Minibinder variants against a Malvaceae TF-B3 domain-containing protein

The surface this binder covers on its target, a TF-B3 domain-containing protein from Malvaceae, takes in a short helix, the loop after it, and neighbouring strands joined by a loop rich in lysine and arginine. Exposed hydrophobic side chains sit close to positively charged ones. The binder has 91 residues in three helices, with a long acidic loop between the first two.

Target sequence: MEVFIKRLTQTDTNKRLAIPTNSLVYFPGFRGNHSVELKVKDKSHRLWTFHCSIRKKRYLKPVFSSGWLEFIRSNNLRIGDKVSFRLEQGHVSGVEYGIAVQRKIRLLGKDVWADVL

Starting binder: GYSPEEYLAMMNRQVDAIFGGPDPEDDEEFPLTPEMIELIDLVLEPHRRAHLLVEAGEATPETARRLFEEMMTHLRRLAQLVEEAEAAARQ

Co-folded model of the target and the binder:
């Protein structure tokens, strides 16, 4: 089940990922904590840990903060890359989320989306 | 009355009104009080339940309406607390 798809902005690559607000319905509750920990698996079955928190300046804005920049740097992600974040159902293990990233490349005169992860 | 799908769309709009917005330029996190954190959960719980029921084809208009009203009760209180905290910070 797709939680969100987003094209990375400069701030998303330099600071934190601002996520679409309706994504929150797919995440665990905060249970009195300032953030919720998400265990996320990529297509190569590598495990990543992101913290989702609410940032307040003018709006209550959900973000991935802790763990996100490590993911960006480790995979050389760039502005414009397309992130697909999914809820993976029906498993007993503690990993319920998946992440994939695609990059627009030019191949044989056509633009195509190629997997980065 | 509204269909379950229409209630879910209304819930999505209301959540977007409070949680949506442009990416901030600074990275400063506003500290949330324990009451605000609890209200965030109380807003999201009925929203999540309505989403799951509609997706499963199990929502009725009455159940969707009840979940929407429950969400809005907590959302209005959360909005009030956020406004009060903003006003205090401008002191």
């Amino acid at each position: 089940m797709e939680v969100f798809i987003k094209r990375l902005t400069q701030t998303d690559t330099n600071k934190r990922l601002a996520i679409p607000t309706n994504s929150l319905v797919y995440f665990p509750g905060f249970r009195g904590n300032h953030s919720v920990e998400l265990k996320v698996k990529d297509k190569s079955h590598r495990l990543w840990t992101f913290h989702c928190s609410i940032r307040k300046k003018r709006y209550l804005k959900p973000v991935f903060s802790s763990g996100w920049l490590e993911f960006i740097r480790s995979n050389n992600l760039r502005i414009g890359d397309k992130v697909s974040f999914r809820l993976e159902q029906g498993h007993v293990s503690g990993v319920e989320y998946g992440i994939a990233v695609q990059r627009k490349i030019r191949l044989l005169g056509k633009d195509v989306w190629a997997d980065v992860l | 009355g509204y269909s379950p799908e229409e209630y879910l769309a209304m819930m999505n709009r209301q959540v977007d009104a409070i949680f949506g917005g442009p990416d901030p330029e600074d990275d400063e996190e506003f500290p949330l009080t324990p009451e605000m954190i609890e209200l965030i959960d109380l807003v999201l719980e009925p929203h999540r339940r309505a989403h799951l029921l509609v997706e499963a084809g199990e929502a009725t208009p009455e159940t969707a309406r009840r979940l929407f009203e429950e969400m809005m009760t907590h959302l209005r209180r959360l909005a009030q607390l956020v406004e009060e905290a903003e006003a205090a910070a401008r002191q």

The structures and outcomes here are computed rather than measured, with each change in binding reflecting how a structure prediction model rates that variant's interface. Each round mutates the template, meaning the best design so far, and is compared with it. Mutations are always in the binder.

Round 1 makes G21Y, and predicted affinity decreases sharply. Binder G21 sits just past the first helix, where its backbone hydrogen bonds to target K61. With tyrosine there, the model cannot place the binder reliably, so there are no new contacts to read. The turn may need glycine's backbone freedom, or it may lack room for a ring. The starting design stays as the template.

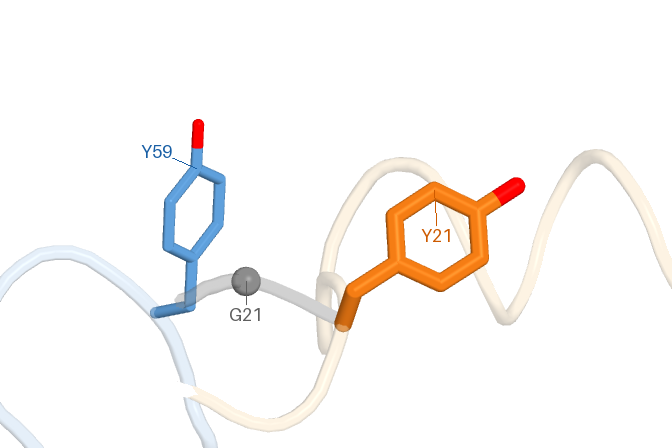
G21Y near target Y59, with the old side chain in gray, the new one in orange and the target in blue. Here and below, any dashes link polar atoms that lie close in one sampled model; only those that persist from model to model count as bonds in the text.

Round 2 makes E25D/H47V, and the variant is more likely to bind, by the model. In the binder's loop, E25 only grazes target K15, and D25 has no lasting partner. In the second helix, valine rests against target V25 as histidine did. Binder R48 gains a hydrogen bond to the backbone of target L24, while binder H51 and E55 lose target Y26 and M1, respectively. These contacts do not clearly explain the gain. Both mutations enter the template.

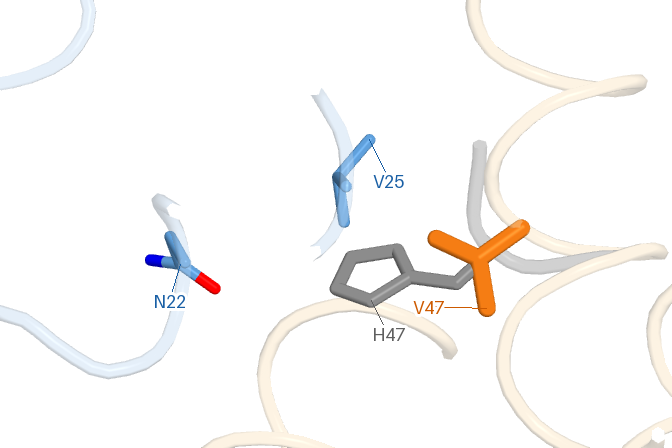
H47V with target N22 and V25.

In round 3, D23E/D27E is predicted to impair binding. Both loop residues keep their charge and grow by one carbon. Binder E23 keeps the salt bridge to target K6 and adds target R16, though it remains near the like charge of target D12. Position 27 trades packing against target K15 for a salt bridge to target R55. The new pairings look favorable, so the cost may lie in ordering longer, more flexible side chains. The template keeps both aspartates.

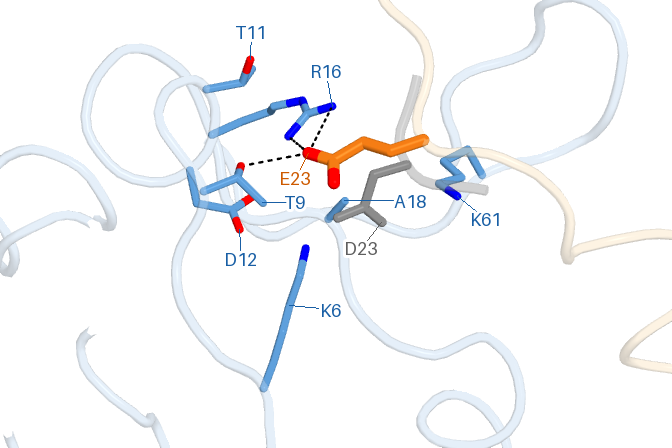
D23E among target residues including K6, D12, R16 and K61.

Round 4 tries D26Q alone, and predicted affinity decreases. Binder D26 forms a salt bridge with target K57 and a backbone hydrogen bond to target R55. Neutral glutamine merely brushes K57, and the neighbouring binder D27 comes away from target K15. This suggests that a short, negatively charged side chain helps hold the loop on this basic patch. D26 stays.

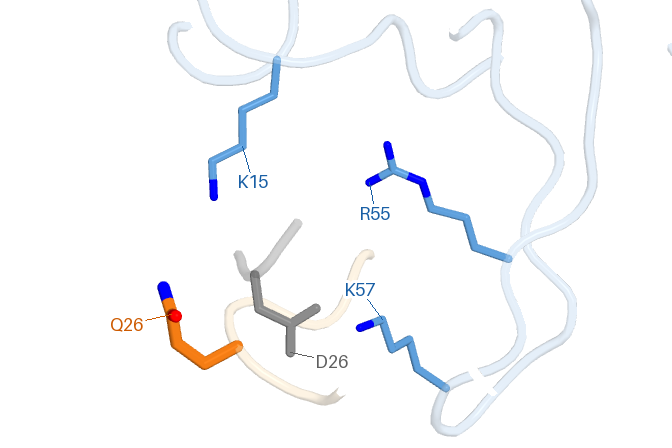
D26Q with target K15, R55 and K57.

With R48H/E86M in round 5, the design is far less likely to bind, by the model. Binder R48, in the second helix, lies against target V25 and hydrogen bonds to the backbone of target L24, V25 and F27. Binder E86, in the third helix, only skims target K56, K57 and R58. The variant has no dependable bound arrangement. Histidine lacks arginine's reach toward backbone carbonyls, a plausible cause, although E86M may contribute. Neither is kept.

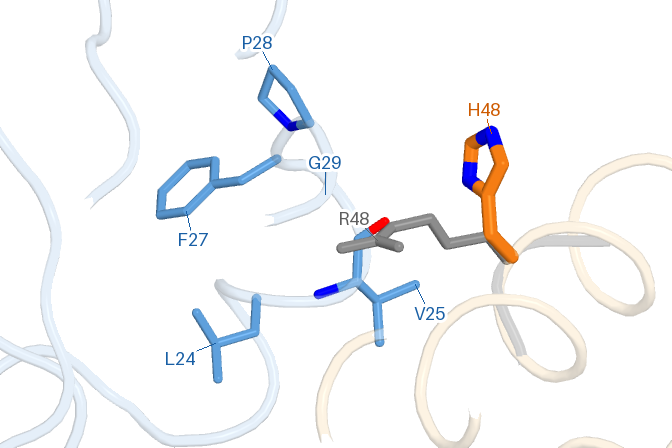
R48H beside target L24, V25, F27, P28 and G29.

Round 6 makes F30D/R48F, which is predicted to impair binding. In the binder's loop, D30 keeps the contact with target K56 and adds a salt bridge to it. Binder F48 lies against target V25 and Y26, but its ring cannot donate the hydrogen bonds that arginine gives the target backbone. That loss may outweigh the new contacts, though the two mutations are not separated. The template is unchanged.

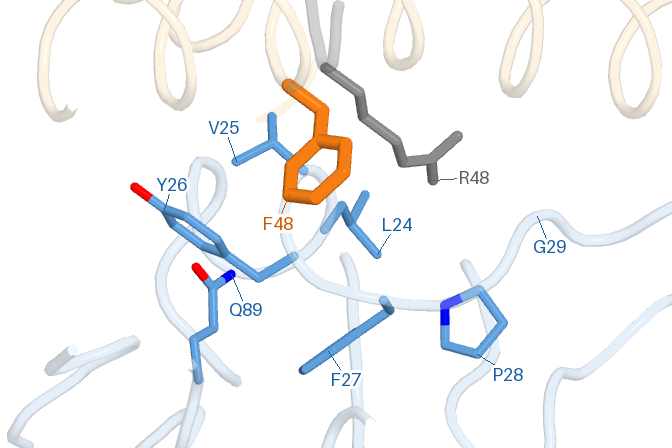
R48F with the target stretch from L24 to G29, and target Q89.

Round 7, F30W, leaves predicted affinity about the same. Either aromatic ring rests on target K56, and elsewhere binder D23 and P24 pick up contacts with target K61. The position appears to have room for a larger ring without profiting from it. The template keeps phenylalanine.

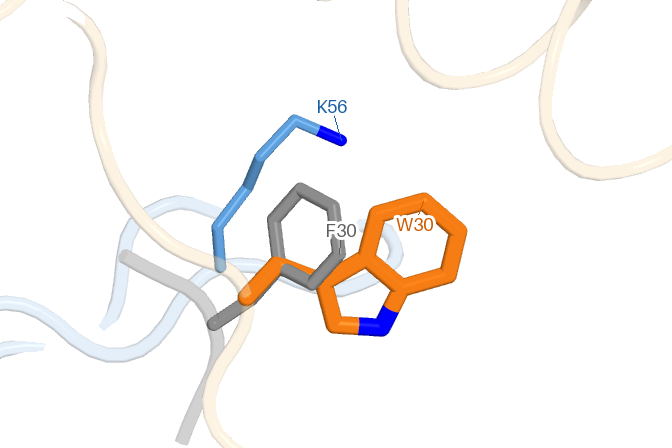
F30W next to target K56.

Round 8 makes I18L/V47H, and predicted affinity increases greatly. Near the end of the first helix, binder L18 does what isoleucine did, nestling against target L60 and bonding to it backbone to backbone. The restored H47 still meets target V25. The differences appear elsewhere: binder D23 gains packing against target R16 and a salt bridge to target R55, and binder D26 gains a backbone hydrogen bond to R16. Binder D27, D41 and R48 lose contacts with target K15, G29 and L24, respectively.

Leucine suits a helix better than beta-branched isoleucine, and histidine better than valine, so either change might help seat the binder and its loop. Both are carried forward, leaving a template that differs from the start only by I18L/E25D.

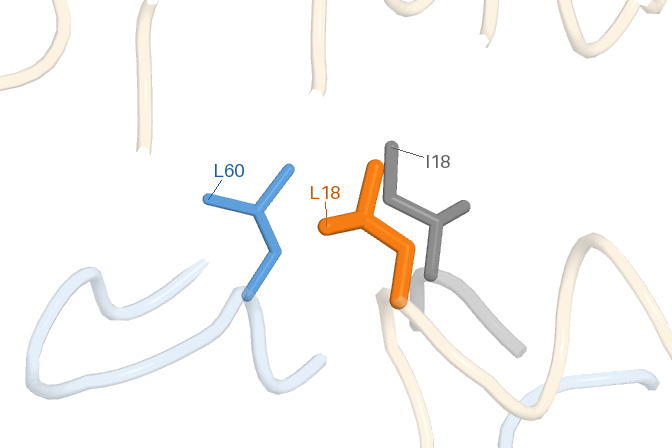
I18L next to target L60.

In round 9, V15L/V82W makes the design less likely to bind, by the model. In the first helix, binder L15 settles against target T21, which valine hardly reaches. In the third, V82 contacts target L60, whereas tryptophan spreads along the target from K56 to L60. Binder L78 meanwhile loses L60, so the bulky ring may displace packing that already fits well. Both mutations are dropped.

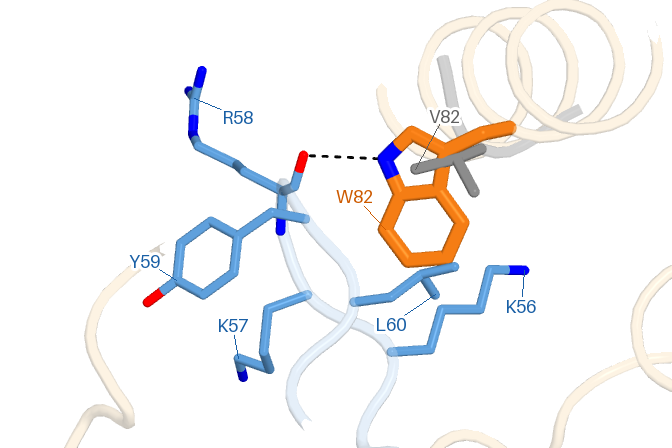
V82W with target K56, K57, R58, Y59 and L60.

Round 10 makes E28Q/E29Y, predicted to impair binding severely. Binder E28 has a salt bridge to target K57 and a backbone hydrogen bond to target R55, and glutamine keeps neither. Tyrosine at 29 leans on target K56, which glutamate only grazed. Binder F19, P22 and D23 also lose contacts with target P62, Y59 and R16, respectively. Removing two negative charges probably loosens the loop from this basic surface. The template retains both glutamates.

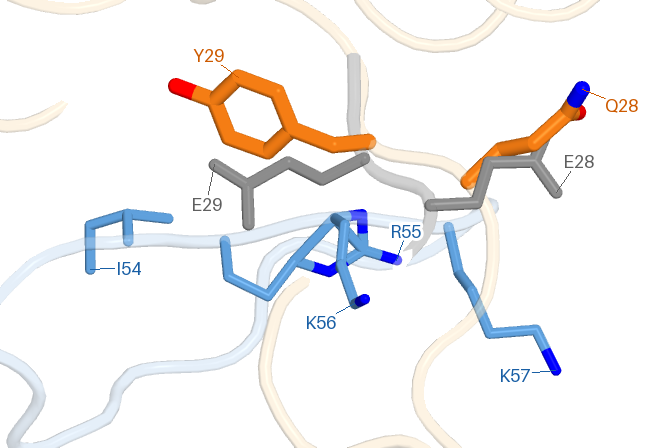
E28Q and E29Y with target I54, R55, K56 and K57.

Round 11 tries E86D, and it is predicted to improve binding. Binder E86 both touches target R58 and forms a salt bridge with it. Aspartate keeps the packing without the bridge, and binder D41 regains target G29. The mutation is alone and so earns the credit, but the contacts offer no clear reason. Perhaps a shorter acid lets the third helix sit more comfortably by the basic loop. D86 joins the template.

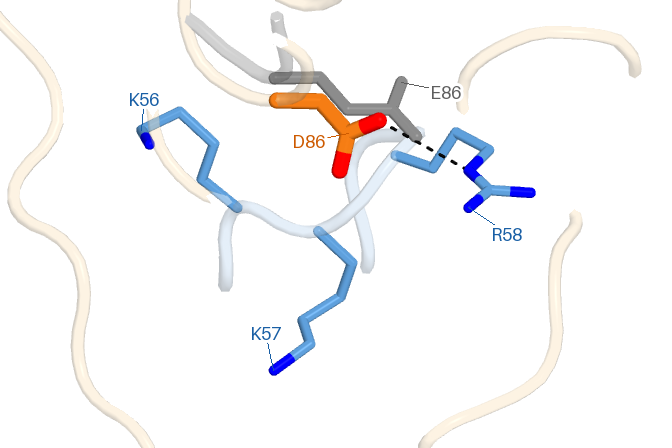
E86D near target K56, K57 and R58.

Round 12 brings L32F/D41F, and predicted affinity decreases steeply. Binder D41, in the second helix, hydrogen bonds to the backbone of target F30 and R31. Phenylalanine cannot, and instead contacts target F30 and I54. At binder loop position 32, leucine touches target I54 and K56, while the ring touches target K56, K57 and L60. The binder shifts, gaining some contacts but losing the backbone bond between its L18 and target L60. Added bulk and a missing polar anchor could both be responsible. Neither mutation is kept.

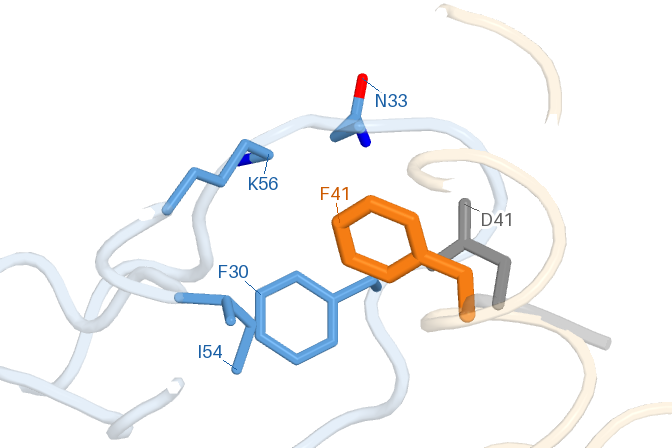
D41F with target F30, N33, I54 and K56, the old binder overlaid on the new pose.

With F19L/D23H in round 13, the variant is much less likely to bind, by the model. Binder F19, at the end of the first helix, sits among hydrophobic target residues L24, L60 and P62. Binder D23 forms salt bridges with target R16 and R55. The model finds no trustworthy placement for the variant. Leucine may underfill the hydrophobic patch, and histidine lacks the negative charge that suits the arginines, but their shares cannot be told apart. The template stands.

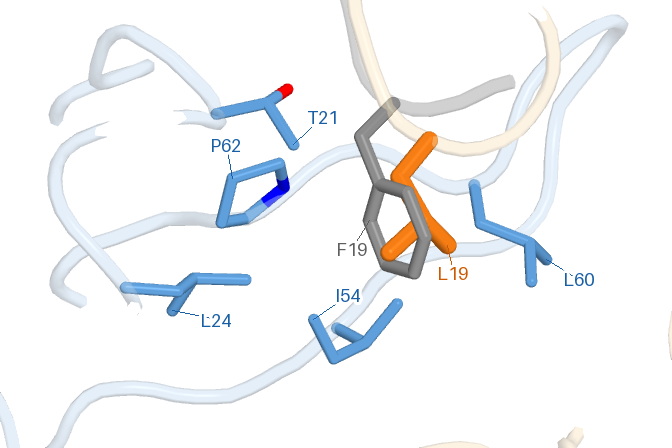
F19L with target T21, L24, I54, L60 and P62.

Round 14 makes P24D/D86A, with a large decrease in predicted affinity. Binder P24 lies against target K57 while its backbone hydrogen bonds to target R16 and R55. Aspartate there only skims target T11. Alanine at 86 gives up target R58 and scarcely reaches K57. The binder's loop rearranges, with G21 losing its bond to target K61 and P22 switching from target Y59 to K61. Proline's rigidity may matter more here than extra charge, though D86A could share the blame. Both are discarded.

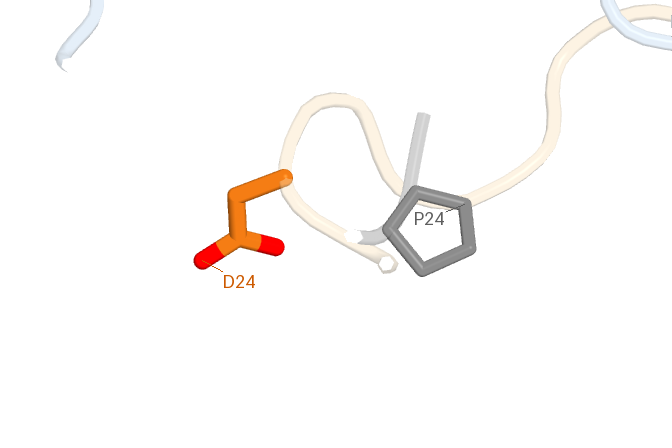
P24D with the old binder overlaid on the new pose and no target residue near enough to draw.

In round 15, V15N/L78A is predicted to impair binding strongly. Binder N15 hydrogen bonds to target N22, which valine only brushed, but alanine at 78 in the third helix loses leucine's contact with target L60. The binder's loop finds some new contacts while losing those from G21 to target K61 and from D23 to target R16 and R55. Removing two hydrophobic side chains may uncover L60 and weaken the binder's own helix packing. The template keeps V15 and L78.

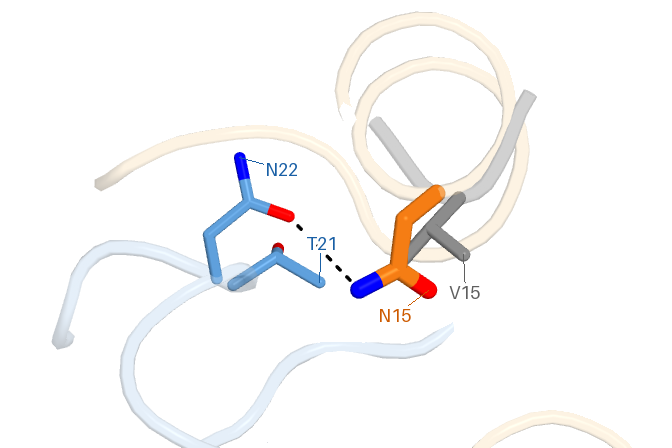
V15N beside target T21 and N22.

Round 16, L18K/D26S, gives a design far less likely to bind, by the model. In the template, binder L18 holds target L60, and binder D26 pairs with target R55 and K57. The variant's position on the target is too uncertain to interpret. Putting a positive charge at a hydrophobic contact and removing an acid probably both suit this basic target poorly, the latter in line with D26Q. Neither is carried forward.

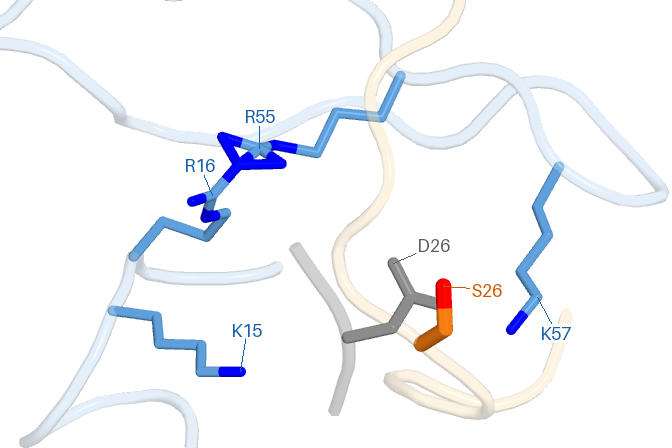
D26S with target K15, R16, R55 and K57.

Round 17 makes D16E/F19I, and predicted affinity decreases. Binder D16, in the first helix, hydrogen bonds to target T21, while the longer glutamate makes only glancing contact. Isoleucine at 19 keeps target L60 but exchanges target L24 and P62 for T21 and I54. Next door, binder L18 loses both its packing and its backbone bond with L60. Together with round 13, this hints that position 19 favors a ring, although it is never changed alone. The template is unchanged.

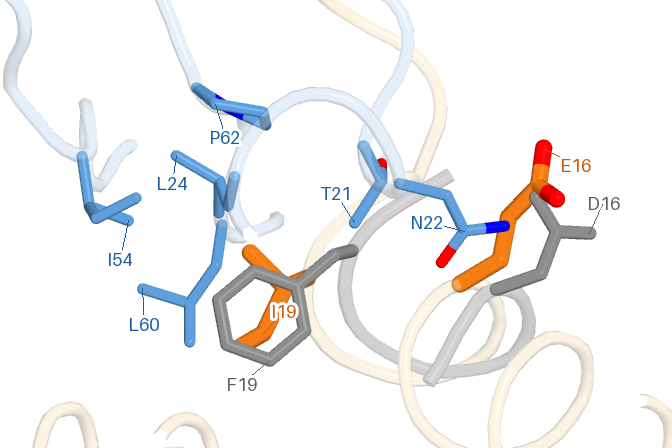
D16E and F19I with target T21, N22, L24, I54, L60 and P62.

Round 18 tries L52F, and predicted binding is essentially unchanged. Binder L52, in the second helix, has no persistent contact with the target, whereas phenylalanine reaches target M1 and Y26. This extra packing at the rim seems to add little, and the template keeps leucine.

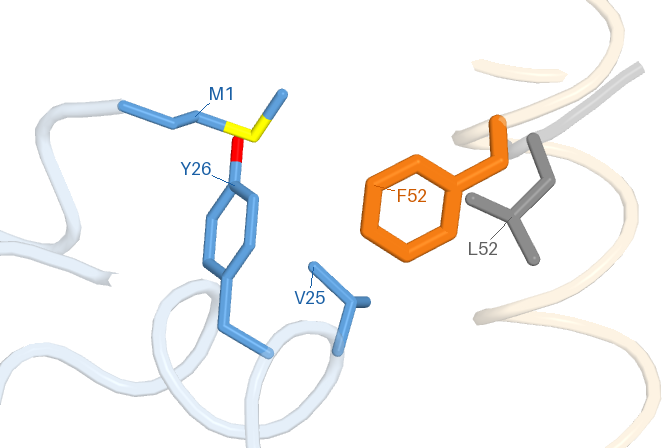
L52F near target M1, V25 and Y26.

The best design overall is the template from round 11. It carries I18L/E25D/E86D relative to the start and is far more likely to bind, by the model, with a confidently predicted interface.

Final binder: GYSPEEYLAMMNRQVDALFGGPDPDDDEEFPLTPEMIELIDLVLEPHRRAHLLVEAGEATPETARRLFEEMMTHLRRLAQLVEEADAAARQ

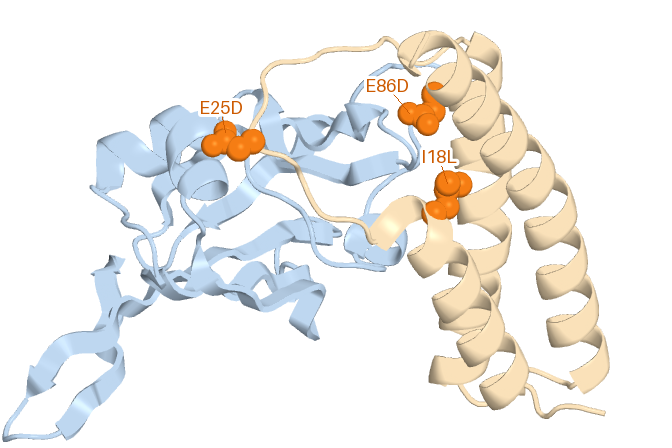
The whole final complex, with the target in pale blue, the binder in pale orange and the side chains that differ from the start as orange spheres.

For this target, the predictions favor a hydrophobic grip around target L60 beside an acidic loop. The grip comes from binder L18, F19, I40, L78 and V82, with L18 also bonding to the target backbone and the ring of F19 reaching target L24 and P62. The loop does best with glycine at 21, proline at 24, and acids at 23, 26 and 28 facing target R16, R55 and K57, while binder D25 and D27 pair with target K15. On the second helix, the predictions favor aspartate at 41 and arginine at 48, whose side chains hydrogen bond to the target backbone. On the third, they prefer aspartate to glutamate at 86, beside target R58. Single mutations support the choices at 21, 26 and 86, and the rest are inferred from paired changes or contacts alone.

The predictions argue against neutralizing the loop's acids, replacing its G21 or P24, and trading backbone hydrogen bonds for aromatic bulk. Larger side chains at binder positions 30 and 52 are tolerated without predicted benefit, and added contacts tend not to pay when the established ones are disturbed.